# Substitutions at the interface of a nanobody with Treponema chorismate mutase

The target was chorismate mutase from Treponema.

Target sequence: MNGKRLYCIRGAVCCENTKDSIQENVGLLCAKVFRENMISAESLVNIQFTVTPDLDALNPATALRHYDTGVDTSAVPLFCSQEPVVRNMLPKVVRLMVTAYLPEGTAVVPSYLNGAQVLRPDLGRGSSV

Starting nanobody sequence: QLQLVESGGGLVQPGGSLRLSCEASGFTFSDYTMGWYRQAPGKQRELVAFIKSDGSAYYADSVKGRFTISRDNAKNTVYLQMNSLRPEDTAIYYCAAVRHDDDFATIYWGKGTPVTVSS

Modelled complex:
Amino acid sequence: MNGKRLYCIRGAVCCENTKDSIQENVGLLCAKVFRENMISAESLVNIQFTVTPDLDALNPATALRHYDTGVDTSAVPLFCSQEPVVRNMLPKVVRLMVTAYLPEGTAVVPSYLNGAQVLRPDLGRGSSV
Amino acid sequence: QLQLVESGGGLVQPGGSLRLSCEASGFTFSDYTMGWYRQAPGKQRELVAFIKSDGSAYYADSVKGRFTISRDNAKNTVYLQMNSLRPEDTAIYYCAAVRHDDDFATIYWGKGTPVTVSS
């Protein structure tokens, strides 16, 4: 791994609880994370998702498998968990963590879409407003 | 104890305007991102807008250009100016205070204020 090391890249997207909404929003989130971080299929180690309990219409891992992000994810291990239920948490959120080999010194770029920007008030200059 | 009290809702004709207010108490207002959500009958609650302590704002696409969120940190108050109102804006509008811990957020809700847009 000369000149490369493992990085973890976070992201989140809010959805409606429908197959179409989860499919489109998870696909857009993954595509943005891959583009913003110059991800190639060979650099991906795994992608882990969490869902809030109010999103049960489609597994986000399934959504990714059926979305053309521009990066072939067919061989990448995907895992999905329900996020912890904590009072007053942000509802209807899919979160992800992408683990990938990237050049040492990379400044990873997280992505927060479709209302998930509220999770990262320290970010936002490069997002929607 | 954290409290959010909304006001300014009511009945208005299409094309009209309303200004919602939310007065906050029981927490350090400047530490929170403040927002407005809405819930129409038979629908799920959706984000309308939020505003960070530095005044940076985000708007849902459905309200961009028509609604303006603002905050007055000295008065612990957040506002939603709603212009060019449409029947589809009819909903209960909820003030929200968002506490952040890294990539985690907790939302505290007000009781809501009803807004009806009809002729």

Every structure described here, and every gain, loss or neutral result, was computed rather than measured.

## The central residues of CDR3

The first step introduced D103F into the nanobody's CDR3 (numbered sequentially along the chain), and the variant was inferior by the score to the starting design, which remained the baseline. D103 had formed a salt bridge with target R10 and a hydrogen bond with target Y112, packed against both, and made a backbone hydrogen bond to target R95. The variant could not be placed with confidence, but a phenyl ring offers neither the charge nor the acceptor oxygens of a carboxylate, which probably accounted for the loss.

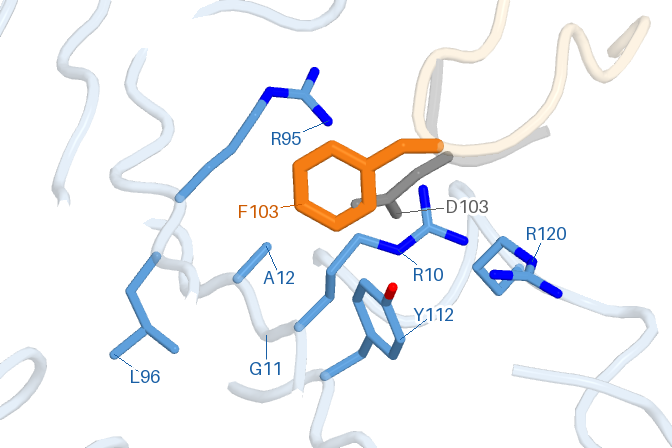
D103F near target R10, R95, Y112 and R120, with the old side chain in gray, the new one in orange and target residues in blue. Only one of the repeated predictions is pictured each time, with dashes for its possible hydrogen bonds; a bond that most other predictions lack is treated as absent in the text.

The next substitution, A105F, was disfavored by the calculation. A105 had rested its methyl group against L119, a helical residue of the target. No reliable pose emerged with phenylalanine, so it could only be inferred that the ring, although suitably nonpolar, was too large for the space.

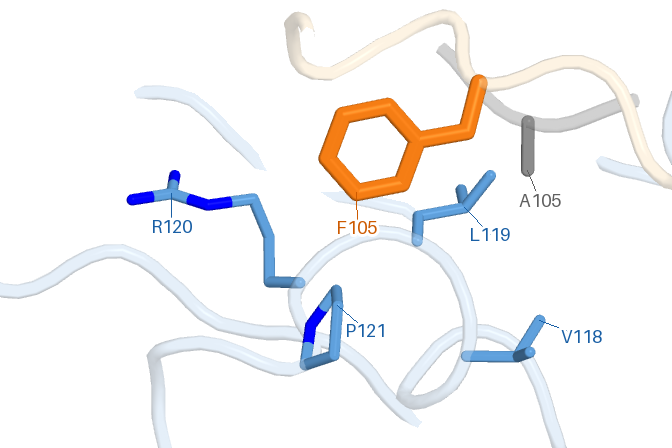
A105F beside target V118, L119, R120 and P121.

## CDR2 and target Q117

The third step made Y58D in CDR2, which was about level with the baseline by the score and was not retained. Y58 had packed against target Q117, whereas the position of the aspartate was uncertain. The contacts did not explain why a short acidic side chain could stand in for an aromatic ring.

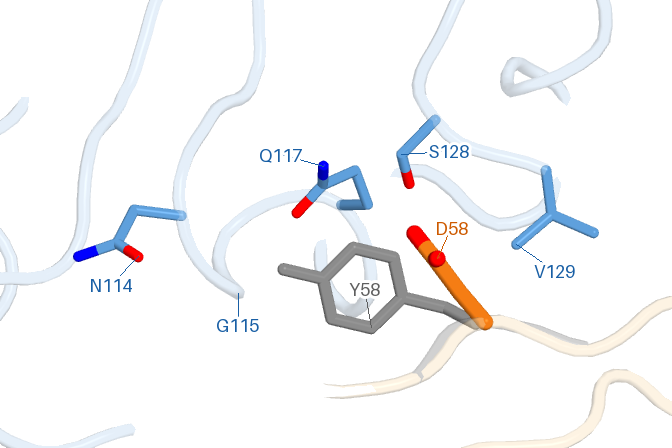
Y58D, laid onto the earlier design's pose, with target N114, G115 and Q117.

Y58G, at the same position, was inferior by the score. Glycine left no side chain to meet target Q117, and the model gave no dependable arrangement of the complex. Because aspartate had been tolerated, loss of the ring alone seemed an insufficient reason. Complete removal of the side chain, or the added freedom of the backbone, may have mattered.

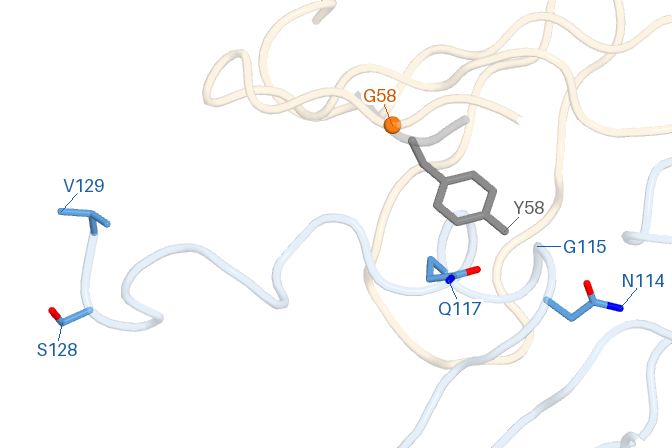
Y58G with target N114, G115, Q117, S128 and V129.

## CDR3 along the target's strands and loop

In the fifth step, F104M was strongly favored by the calculation and was carried forward as the new baseline. F104 had packed against M89 in a target loop, whereas M104 lay against R95 in a target strand, and the nanobody's pose shifted. Methionine is unbranched and flexible, which may have let it follow the aliphatic part of the arginine more closely than a rigid ring could.

Other contacts also differed in the new pose. Binder D103 added a salt bridge with target R95 and packing against target R120, and binder Y58 gained a hydrogen bond to target Q117. The benefit may therefore have come as much from reseating the nanobody as from the methionine's own contact.

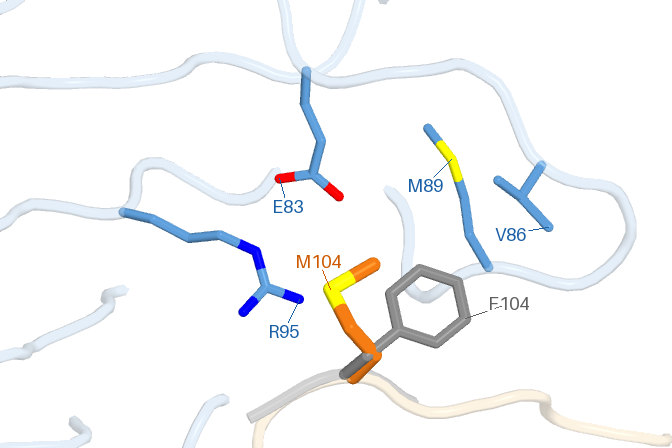
F104M among target E83, V86, M89 and R95.

A105T came next and was far inferior by the score to this baseline. After the shift, A105 had only grazed target N88, M89, L90 and L119, and the threonine variant had no trustworthy pose. Together with the phenylalanine result, this suggested that the position needed a small side chain, whether for clearance or for the shape of CDR3. Sparse contacts did not necessarily mean room to grow.

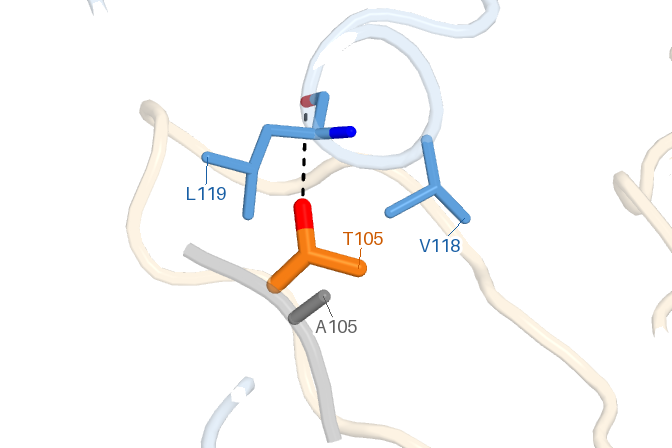
A105T next to target V118 and L119.

The seventh step, I107K, was strongly disfavored by the calculation. I107 had held the target loop in two ways, through a hydrogen bond between its main chain and that of target N88, and through side-chain packing on target L90. The variant's geometry was unresolved, but a charged, flexible lysine was plausibly a poor partner for the leucine.

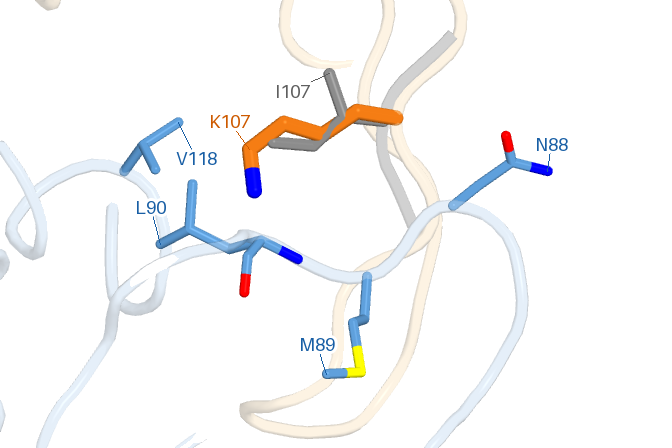
I107K, laid onto the earlier design's pose, with target N88, M89, L90 and V118.

With D103W, the design was far inferior by the score. In this baseline the aspartate formed salt bridges with both target R10 and target R95, while keeping its hydrogen bond to target Y112. Tryptophan can stack against arginine, but no convincing pose was found for it here. As with phenylalanine, the likely cost was the exchange of a compact anion for a bulky neutral ring at a positively charged site.

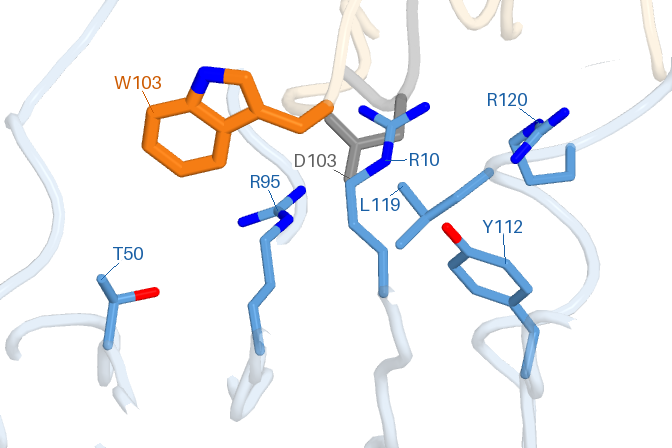
D103W with target R10, T50, R95, Y112 and R120.

The ninth step tested I107H, which the calculation disfavored by a wide margin. Whether the backbone bond to target N88 and the packing on target L90 survived was unknown, because the complex could not be modelled reliably. Histidine is flat and polar, and its result, like that of lysine, was consistent with a preference for an aliphatic side chain beside the leucine.

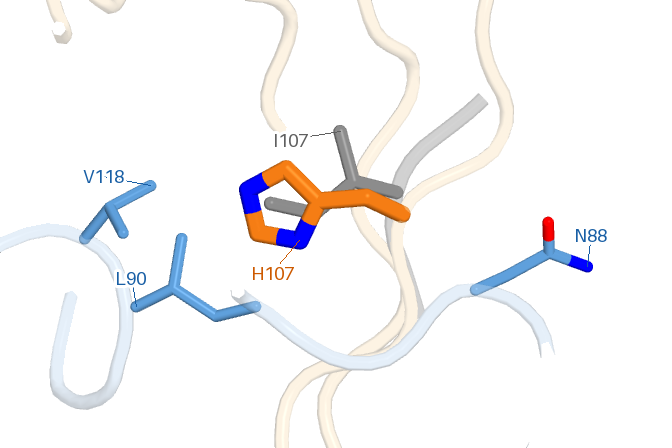
I107H near target N88, L90 and V118.

## Contacts with target Q117, L90 and R10

Y58Q, back in CDR2, was far inferior by the score. The tyrosine in this baseline both packed on target Q117 and hydrogen-bonded to it. Glutamine can also form hydrogen bonds, but it lacks the ring's rigid surface, and its placement remained uncertain. The shifted pose may have depended more on tyrosine than the starting pose, in which aspartate had been tolerated.

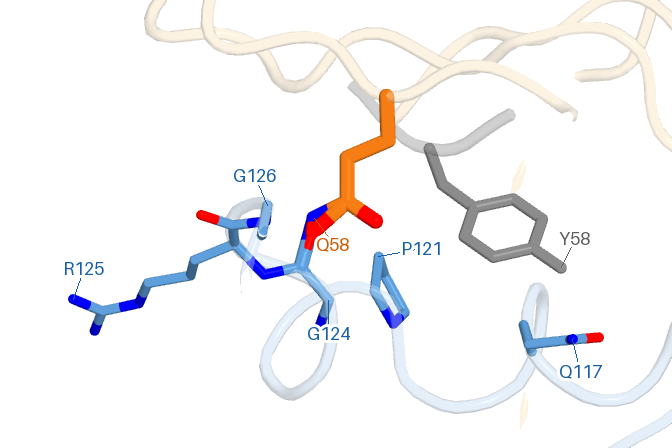
Y58Q with target Q117, P121 and R125.

The eleventh step made I107V, and the calculation disfavored it, though less severely than lysine or histidine. Valine preserved both the main-chain hydrogen bond with target N88 and the packing on target L90, so no lost contact explained the decline. Being one carbon smaller, it may simply have covered the leucine less fully than isoleucine did.

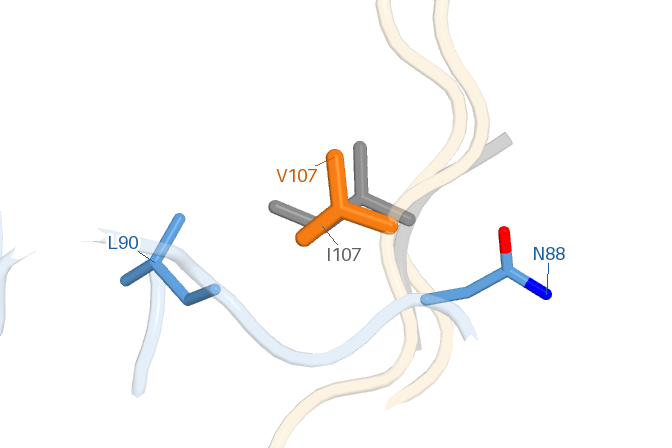
I107V beside target N88 and L90.

D102W, in CDR3, proved far inferior by the score. D102 had formed a salt bridge with target R10, the arginine also engaged by binder D103. The tryptophan lost that pairing and made only glancing contact with target L119, so its large surface apparently brought little in return for the missing charge.

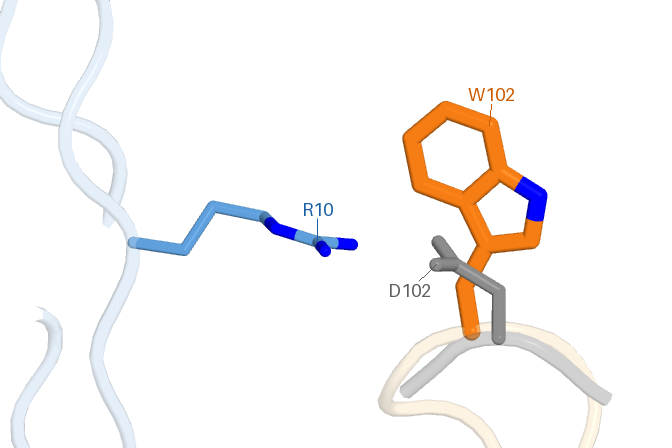
D102W with target R10.

In the thirteenth step, Y58S was heavily disfavored by the calculation. No secure pose was obtained, but serine holds its hydroxyl close to the backbone and probably could not reproduce tyrosine's reach or packing at target Q117. This agreed with the glutamine result on the same baseline, although aspartate was not retested there.

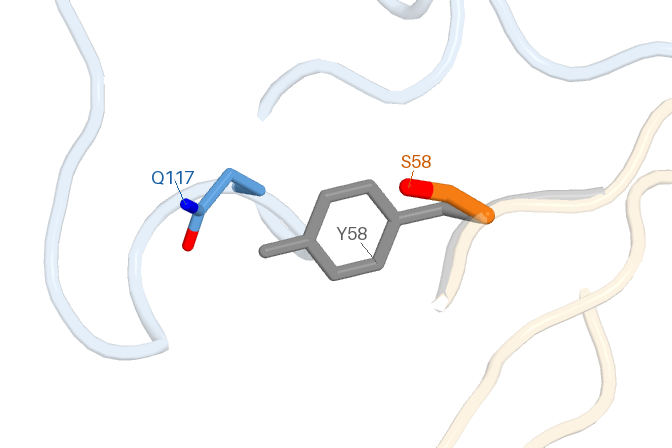
Y58S, laid onto the earlier design's pose, with target Q117.

D102L followed and was inferior by the score to a large degree. Leucine is much closer to aspartate in size than tryptophan is, but it cannot form a salt bridge with target R10, and its own contacts could not be established. That both replacements fared so poorly pointed to the lost carboxylate, more than to bulk, as the shared cause.

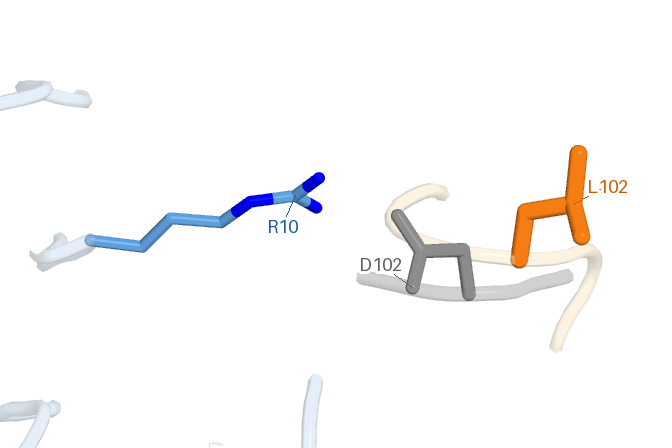
D102L with target R10.

## CDR3 at the target helix and the arginine cluster

The fifteenth step introduced V98I in CDR3, which was superior by the score and joined F104M in the baseline. Both valine and isoleucine packed against V118 in the target helix. The partner was thus unchanged, and the additional carbon presumably filled out an existing hydrophobic contact while preserving the β-branched shape.

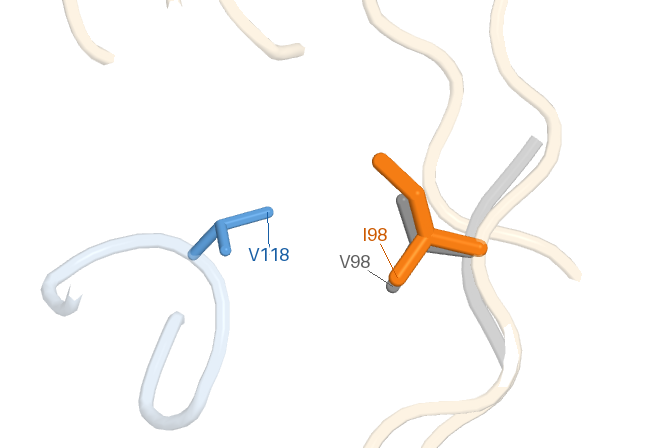
V98I beside target V118.

D103W was then applied to this baseline and was strongly disfavored by the calculation. The aspartate had kept its salt bridges with target R10 and R95, its hydrogen bond to target Y112 and its packing on target R120. The tryptophan variant again lacked a credible pose, suggesting that the gain at binder position 98 had not relieved the dependence on this polar network.

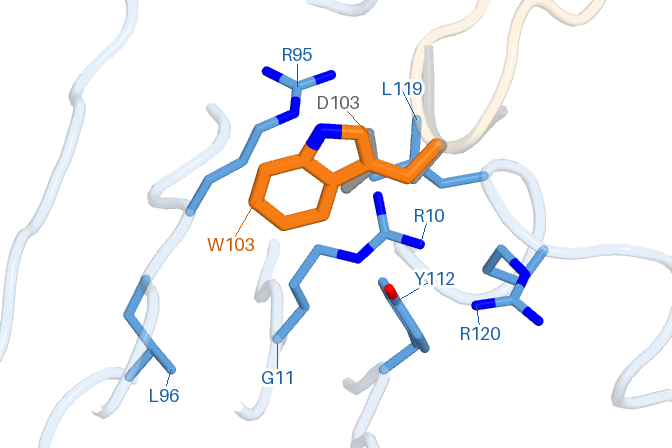
D103W among target R10, R95, Y112, L119 and R120.

## What the target asked of a binder

The best design overall carried F104M+V98I and was far superior by the score to the starting nanobody. Its interface was predicted with moderate confidence.

Final sequence: QLQLVESGGGLVQPGGSLRLSCEASGFTFSDYTMGWYRQAPGKQRELVAFIKSDGSAYYADSVKGRFTISRDNAKNTVYLQMNSLRPEDTAIYYCAAIRHDDDMATIYWGKGTPVTVSS

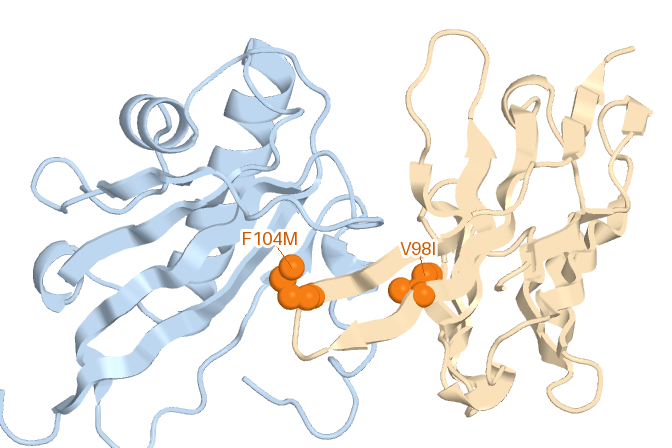
The whole final complex, with the target in pale blue, the nanobody in pale orange and the side chains of F104M+V98I as orange spheres.

The predictions favored acidic CDR3 residues facing the target's arginines: binder D102 paired with target R10, and binder D103 with target R10 and R95. Around this charged center they favored nonpolar side chains of particular shapes, namely methionine at binder position 104 against target R95, isoleucine at 98 against target V118, and isoleucine at 107 against target L90, with a backbone bond to target N88. Alanine was preferred at binder position 105 and, in the shifted pose, tyrosine at 58 beside target Q117.

Other modelled contacts went untested, including binder F50 and H100 around target V118 and P121, binder D54 with target R125, and binder Q44 with target K92.

The predictions argued against replacing either CDR3 aspartate at 102 or 103 with a hydrophobic residue, enlarging binder A105, making binder I107 polar or shorter, and exchanging binder Y58 for glycine, serine or glutamine. Every newly introduced aromatic ring was disfavored, and both gains came from reshaping nonpolar side chains while leaving the charged residues in place.